# Fitting an antibody to the helical surface of a DUF664 protein

The target, a DUF664 domain-containing protein from a Gammaproteobacteria bacterium, presents a helical surface on which leucine, valine and isoleucine lie among arginines, glutamates and glutamines. A binder must cover the nonpolar side chains without stranding polar groups that give up water as the interface closes. Here the binder is an antibody Fv. All structures and binding outcomes below come from computation, not measurement.

Target sequence: MSAPPDDLLDQLLDLVDRLRRESADYLANPGDQQLWYNRGYANGMVLALRHLQQHDRLGDRLPDEPGAVDGHVSMPWGKAYRHGETVGRRETFEITGSKSS

Starting design: VH: EVQLQESGPSLVKPSQTLSLTCSVTGDSVASNSWSWIRKFPGNKLEYMGYINIYGNTYYHPSLKSRISITRDTSKNQHYLQLSSVTTEDTATYYCANYSLDYWGEGTLVTVSA VL: DIVLTQSPATLSVTPGDSVSLSCRASQSVLLLSHWYQQKSHESPRLLIKYASIRESGIPSRFSGSGSGTDFTLSINSVETEDFGMYFCQQRHGYIATFGGGTKLEIK

The predicted pose of the binder on its target:
Amino acid sequence: MSAPPDDLLDQLLDLVDRLRRESADYLANPGDQQLWYNRGYANGMVLALRHLQQHDRLGDRLPDEPGAVDGHVSMPWGKAYRHGETVGRRETFEITGSKSS
Amino acid sequence: EVQLQESGPSLVKPSQTLSLTCSVTGDSVASNSWSWIRKFPGNKLEYMGYINIYGNTYYHPSLKSRISITRDTSKNQHYLQLSSVTTEDTATYYCANYSLDYWGEGTLVTVSA
Amino acid sequence: DIVLTQSPATLSVTPGDSVSLSCRASQSVLLLSHWYQQKSHESPRLLIKYASIRESGIPSRFSGSGSGTDFTLSINSVETEDFGMYFCQQRHGYIATFGGGTKLEIK
């Protein structure tokens, strides 16, 4: 895979940071499907960028803890998180011109 | 190539339920997410909602008390129902995929007494 | 809801002119802005995705730029087939919104 251009990566990382900032308290807000979707979307972007070997650019932007949403997976907001995660991963691959696995 | 086609009545009376069908060819309804959009007189577009690959639905907040999006994967169709219509629901209705890069031809629905 | 405001509402030009259409979001939508063309009696056609990525099959005279709240669609050397409505669209979240449109018409 070719590496994404630096200015594109900067914009994607800014999007991650903004979504995470906007959704920082999602766990305290069960029932807010929009907040959980946005948090999941950011996590999907981080996972896609890790797949694209962008660890240096990601820095301390780690994936959400694997079990963070486990108690919520059957609830609408947990499903919204997983939906957002799927979309964020796919769209990051599309934006960077990469194929998802 | 993915093709989408709306069908249903062109005239609906106020207070009735508007029911539309989107028939999909060139893709499986089960493997994608599917949207409904409408265009009002005056060229204003409104995204109504979608159904994802798991069958979960997401609706515009202004419509969520009146809207239902469903699918039948065996017929390769998805559906819009909008209840309690008024003349303000007169619009051209489009079905599309989630990414909004494939659109149906649109169908004009007039709500009139 | 995020509101997208397009300007101008109408843009009258002669074929061969170069034009820019503006879309402003009421809050940041980051890269998640897209542009559509709709000609009379046709369905919307995706032109530009994610602010700047041209959709396959779209002529190179179309280009997009911007991020955050301010987005621009540029058409270099307008051709007669380009006249019609242009909409911006965003999806920051799972519900999309559209701008009010810009009508590109022949002077």
């Amino acid at each position: 895979m070719s590496a994404p251009p630096d200015d594109l990566l900067d914009q994607l990382l800014d999007l991650v940071d903004r979504l995470r900032r906007e959704s920082a308290d999602y766990l305290a807000n069960p029932g807010d499907q929009q907040l959980w979707y946005n948090r999941g979307y950011a996590n999907g972007m981080v996972l896609a960028l890790r797949h694209l070997q962008q660890h240096d650019r990601l820095g301390d932007r780690l994936p959400d803890e694997p079990g963070a949403v486990d108690g919520h997976v059957s609830m609408p907001w947990g499903k919204a998180y997983r939906h957002g995660e799927t979309v964020g991963r796919r769209e990051t691959f599309e934006i960077t011109g990469s194929k998802s696995s | 190539e993915v093709q989408l086609q709306e069908s249903g009545p062109s005239l609906v009376k106020p207070s009735q339920t508007l029911s539309l069908t989107c028939s999909v060819t060139g893709d499986s309804v089960a493997s994608n997410s599917w949207s409904w959009i409408r265009k009002f007189p005056g060229n204003k577009l409104e995204y109504m909602g979608y159904i994802n690959i798991y069958g979960n639905t997401y609706y515009h907040p202004s419509l969520k008390s009146r809207i239902s999006i469903t699918r039948d994967t065996s017929k390769n169709q998805h559906y819009l129902q909008l209840s309690s219509v008024t003349t303000e629901d007169t619009a051209t209705y489009y079905c599309a995929n989630y990414s909004l890069d494939y659109w149906g031809e649109g169908t004009l629905v007039t709500v009139s007494a | 809801d995020i509101v997208l405001t397009q300007s101008p509402a109408t843009l009258s030009v002669t074929p061969g002119d170069s034009v820019s259409l503006s879309c402003r979001a009421s809050q940041s939508v980051l890269l998640l802005s897209h542009w559509y063309q709709q000609k009379s009696h046709e369905s919307p056609r995706l032109l530009i995705k994610y602010a700047s990525i041209r959709e396959s099959g779209i002529p190179s005279r179309f280009s997009g730029s911007g991020s955050g709240t301010d987005f621009t669609l540029s058409i270099n050397s307008v051709e007669t087939e380009d006249f019609g409505m242009y909409f911006c669209q965003q999806r920051h979240g799972y519900i999309a919104t559209f701008g009010g449109g810009t009508k590109l018409e022949i002077k």

Heavy- and light-chain residues carry the prefixes H: and L:, while target residues have none. Numbering runs sequentially along each chain and follows no antibody convention. Each design is made from, and compared with, the best so far, called the incumbent.

## Design 1: H:N52Y/H:Y98F

An asparagine in CDR-H2 becomes tyrosine, and a tyrosine in CDR-H3 loses its hydroxyl. The starting antibody cannot be placed reliably on the target, so the old contacts are unknown.

The design is predicted to bind better and becomes the incumbent. H:Y52 rests against H83, and H:F98 against V87. Aromatic rings plausibly suit both partners, though neither change can be credited separately.

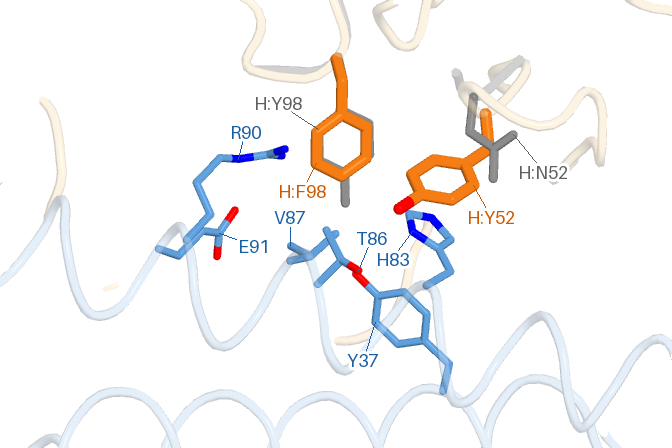
H:N52Y and H:Y98F near H83 and V87, with old side chains in gray, new ones in orange and target residues in blue. Dashes in these pictures mark polar contacts in a single prediction; the text counts only contacts that most of the models share.

## Design 2: H:Y52K

Lysine replaces the CDR-H2 tyrosine that lies against H83.

The result is a large predicted loss, with no dependable binding geometry, and the tyrosine stays. A flexible, charged chain is probably a poor substitute for a flat ring beside the histidine.

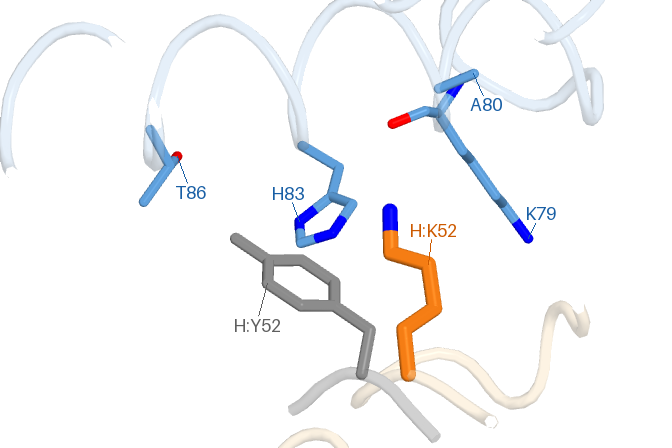
H:Y52K with target residues K79, A80, H83 and T86.

## Design 3: L:I53V/L:H92S

Both side chains shrink. L:I53, in CDR-L2, only grazes target I95, while L:H92, in CDR-L3, hydrogen-bonds to R18.

The pair is predicted to weaken binding and is dropped. Valine makes no lasting contact, and serine merely brushes R18 and L19. The missing hydrogen bond may matter most, but the shorter L:53 could also contribute.

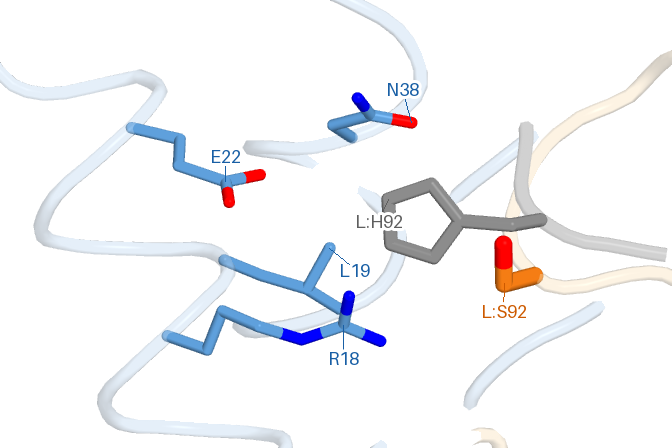
L:H92S with target residues R18, L19, E22 and N38.

## Design 4: L:Y94M

The CDR-L3 tyrosine that contacts Q34 and Y37 becomes methionine.

This design is more likely to bind, by the model, and takes over as incumbent. Methionine keeps both partners and also reaches Q33. Its flexible chain may follow this surface more closely than a rigid ring can.

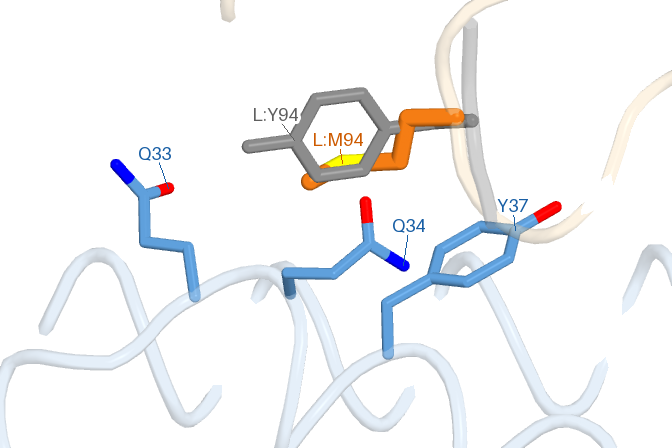
L:Y94M with target residues Q33, Q34 and Y37.

## Design 5: H:Y50R

Arginine replaces a CDR-H2 tyrosine that both packs against H83 and hydrogen-bonds to it.

The change is predicted to destabilize the complex greatly and is discarded. Arginine finds no steady partner, and H:Y58 also leaves H83. H:Y54 now meets R82 and H83, and H:N56 meets K79, but these contacts apparently cannot replace the original arrangement of rings around the histidine.

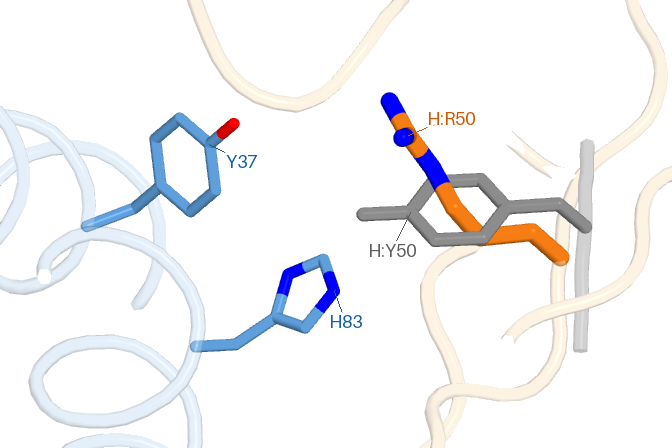
H:Y50R with target residues Y37 and H83.

## Design 6: H:Y52F/L:I95P

H:Y52, which lies against H83, loses its hydroxyl. Proline replaces L:I95, a CDR-L3 residue with no persistent target contact.

The design is predicted to bind far worse, so the incumbent stands. Phenylalanine still touches H83, and proline stays off the target. Elsewhere H:Y58 loses H83 and L:H92 loses a hydrogen bond to E22, while new contacts include a salt bridge from L:R91 to E91. Proline may distort CDR-L3, but the hydroxyl's removal could matter too.

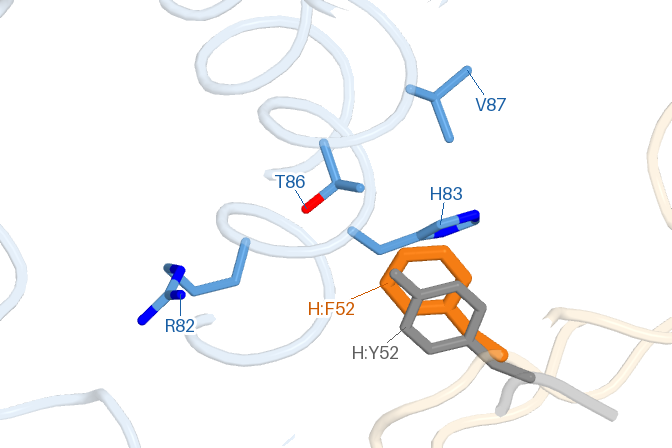
H:Y52F with target residues R82, H83, T86 and V87.

## Design 7: H:N56H/L:Y50N

H:N56, in CDR-H2, has no regular partner on the target. L:Y50, in CDR-L2, packs against E94 and I95 and hydrogen-bonds to E94. They become histidine and asparagine, respectively.

A large predicted loss follows, and neither change is kept. With no reliable pose, there are no new contacts to read. Removing the well-connected tyrosine is the likelier cause, though this pairing cannot establish it.

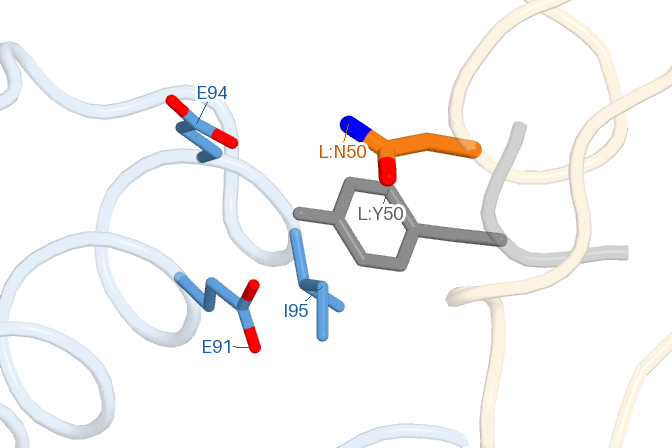
L:Y50N with target residues E91, E94 and I95.

## Design 8: L:Y50H

The same tyrosine, with its contacts to E94 and I95, now becomes histidine alone.

This design is less likely to bind, by the model, and is set aside. Histidine preserves the hydrogen bond to E94 and packs against E91 and I95. Other contacts appear, including a hydrogen bond from L:S67 to Q11, so the contacts do not explain the decline. The smaller, more polar ring may cover the site less well.

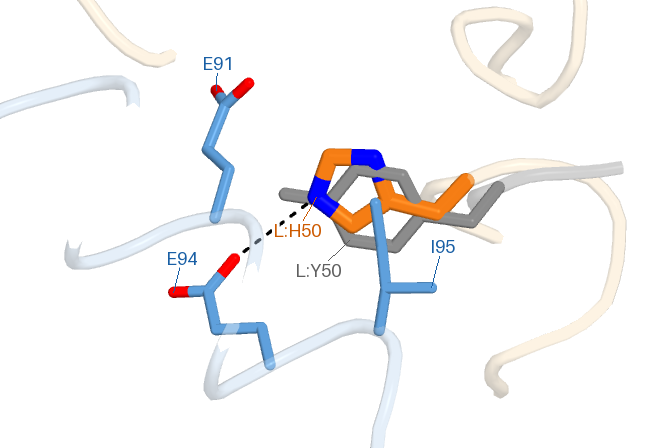
L:Y50H with target residues E91, E94 and I95.

## Design 9: L:Y50V

Valine takes the place of L:Y50, the ring that lies on I95 and hydrogen-bonds to E94.

It is predicted to weaken binding sharply, and tyrosine remains. Valine touches both residues but cannot supply the hydrogen bond. Despite some new contacts elsewhere, L:L31 loses Q11, L:L32 loses L15, and L:H92 loses its bond to E22. Read alongside the milder histidine result, this suggests that a ring with a hydrogen-bond donor helps seat the light chain.

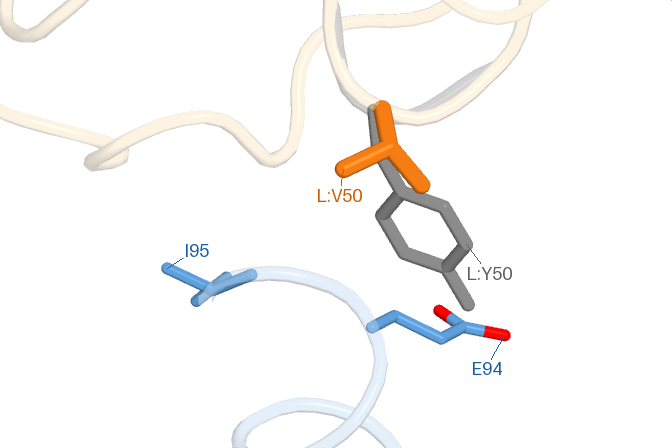
L:Y50V with target residues E94 and I95, the old binder laid onto the new pose.

## Design 10: L:L31G/L:Y50R

Glycine replaces L:L31, a CDR-L1 leucine touching Q11 and I95. Arginine replaces L:Y50, the partner of E94 and I95.

The combination is predicted to bind much worse and is not retained. No trustworthy pose emerges, although arginine could in principle pair with the nearby glutamates. Both changes remove side chains that cover I95, a plausible cause, but their shares are unknown.

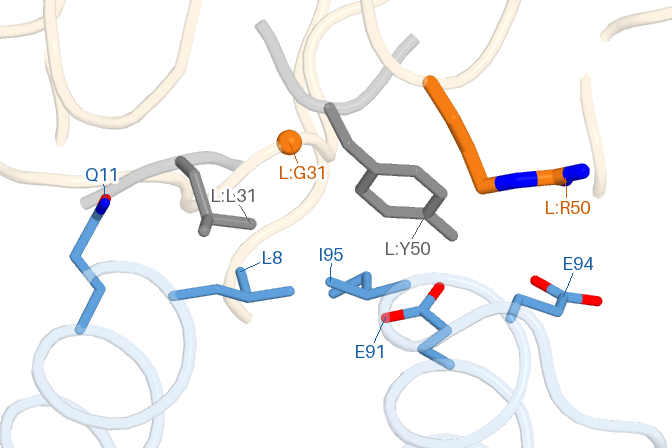
L:Y50R and L:L31G with target residues L8, Q11, E91, E94 and I95.

## Design 11: L:L30S

A CDR-L1 leucine that contacts D14 and L15 becomes serine.

The change brings a predicted gain and joins the incumbent. Serine still touches L15 but no longer D14, and L:H92 now reaches L19. Withdrawing a bulky nonpolar group from the aspartate may leave its charge better hydrated and let the neighboring loop settle closer.

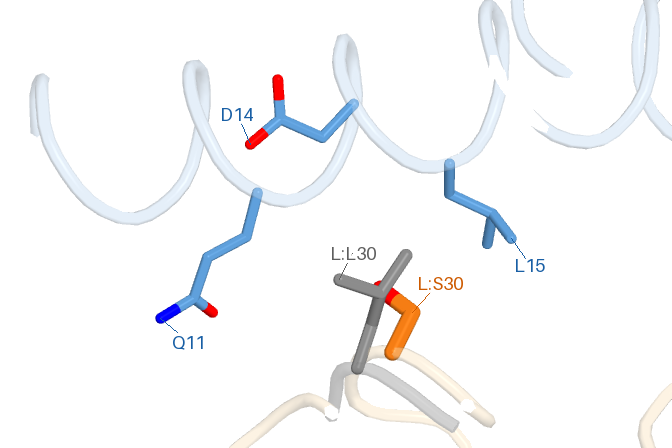
L:L30S with target residues Q11, D14 and L15.

## Design 12: H:Y50R/L:V29T

Arginine again replaces the tyrosine that packs on and hydrogen-bonds to H83. In CDR-L1, threonine replaces L:V29, which is in marginal contact with R18.

The predicted loss is large, leaving the incumbent unchanged. L:T29 makes a backbone hydrogen bond to R18, but H:R50 again lacks a steady partner, and L:H92 loses L19. Since H:Y50R alone causes a large predicted loss, it probably dominates, and the threonine's value remains open.

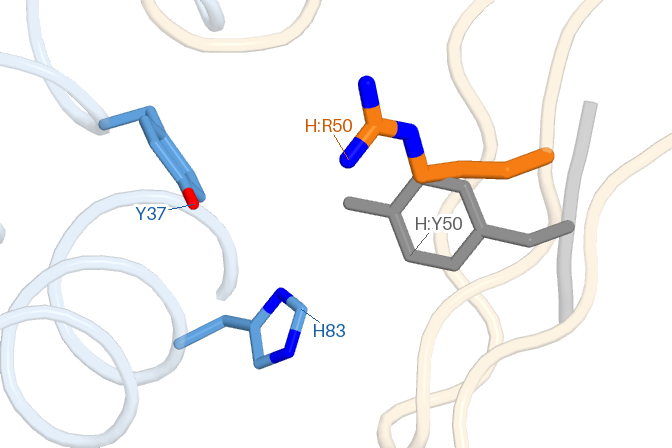
H:Y50R with target residues Y37 and H83.

## Design 13: H:Y52N/L:Y50I

H:Y52, a partner of H83, reverts to asparagine. Isoleucine replaces L:Y50, which by now touches E91, E94 and I95 and hydrogen-bonds to E94.

Together the changes are predicted to destabilize the complex severely, and both are dropped. The antibody shifts on the target. Asparagine still meets H83, but isoleucine retains only I95. CDR-L1 loses contacts with L15 and I95 and a backbone hydrogen bond to R18, while new contacts form with R18 and Q34. Losing either ring could underlie the movement.

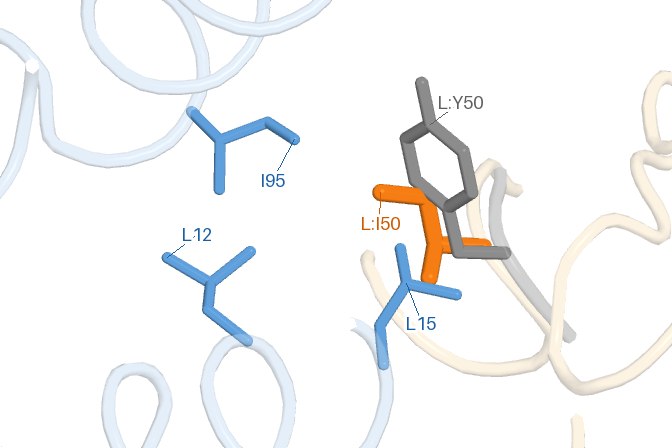
L:Y50I with target residues L12, L15 and I95, the old binder laid onto the new pose.

## Design 14: L:H92Y

Tyrosine replaces the CDR-L3 histidine that rests on L19 and hydrogen-bonds to E22.

The change is predicted to strengthen binding and is carried forward. Tyrosine lies against L15, R18 and L19 and hydrogen-bonds to both R18 and E22, while L:M94 gains a backbone hydrogen bond to Q34. The larger ring seems suited to this mixed patch, covering leucines while offering a hydroxyl that can both donate and accept hydrogen bonds.

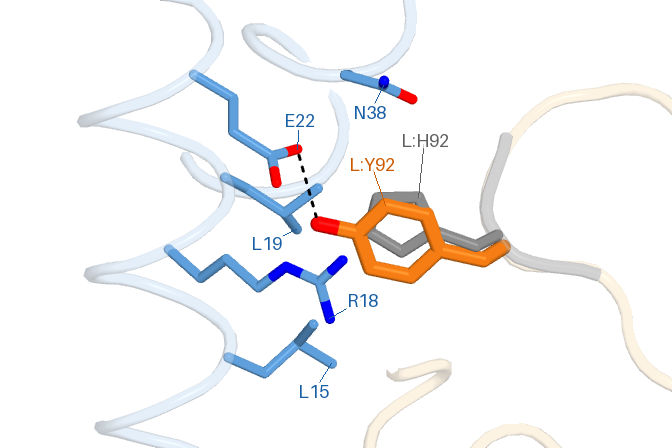
L:H92Y with target residues L15, R18, L19, E22 and N38.

## Design 15: L:L32T

The CDR-L1 leucine that packs against target L15 becomes threonine.

The design is predicted to bind worse, and the leucine is kept. Threonine scarcely reaches L15, so the likely cost is lost hydrophobic contact between the two leucines.

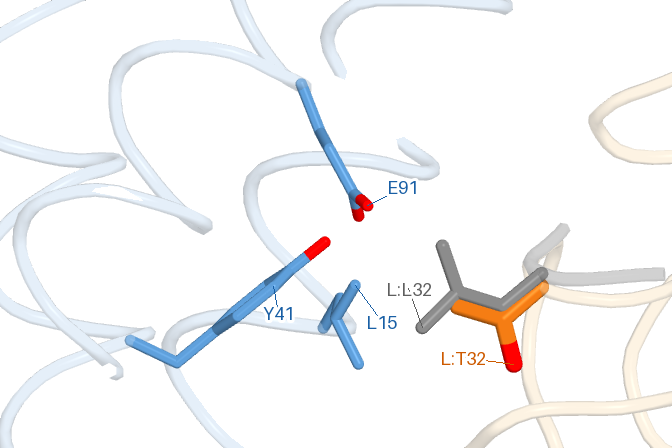
L:L32T with target residues L15, Y41 and E91.

## The final design and the preferences of the site

Design 14 is the best overall, carrying H:N52Y/H:Y98F/L:L30S/L:H92Y/L:Y94M. It is predicted to bind far better than the starting antibody, and its interface is modelled with confidence.

Final design: VH: EVQLQESGPSLVKPSQTLSLTCSVTGDSVASNSWSWIRKFPGNKLEYMGYIYIYGNTYYHPSLKSRISITRDTSKNQHYLQLSSVTTEDTATYYCANFSLDYWGEGTLVTVSA VL: DIVLTQSPATLSVTPGDSVSLSCRASQSVSLLSHWYQQKSHESPRLLIKYASIRESGIPSRFSGSGSGTDFTLSINSVETEDFGMYFCQQRYGMIATFGGGTKLEIK

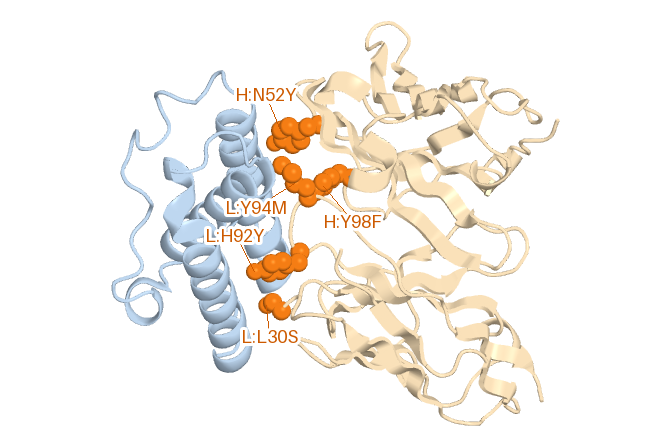
The whole final complex, with the target in pale blue, the binder in pale orange and side chains that differ from the start as orange spheres.

Around H83, the predictions favor aromatic rings: H:Y50, which adds a hydrogen bond, H:Y52, H:Y58, and H:F98, which also covers V87. Arginine at H:50 and lysine at H:52 are strongly disfavored.

At E91, E94 and I95, they favor tyrosine at L:50, which combines broad packing with a hydrogen bond to E94. Every design that replaces it is predicted to bind worse. Beside it, L:L31 and L:I53 cover I95, and framework residue L:K49 forms a salt bridge with E94, though none of these is tested alone.

Across L15, R18, L19 and E22, the model prefers tyrosine at L:92, leucine at L:32 and a small polar serine at L:30, with L:S28 hydrogen-bonding to R18. Flexible methionine at L:94 suits the surface formed by Q33, Q34, Y37 and A80.

Overall, the predictions favor tyrosines where packing and hydrogen bonding are needed together, and full-sized nonpolar side chains over hydrophobic patches. They argue against trading those rings for positive charges or smaller residues, and against leaving a bulky leucine beside D14.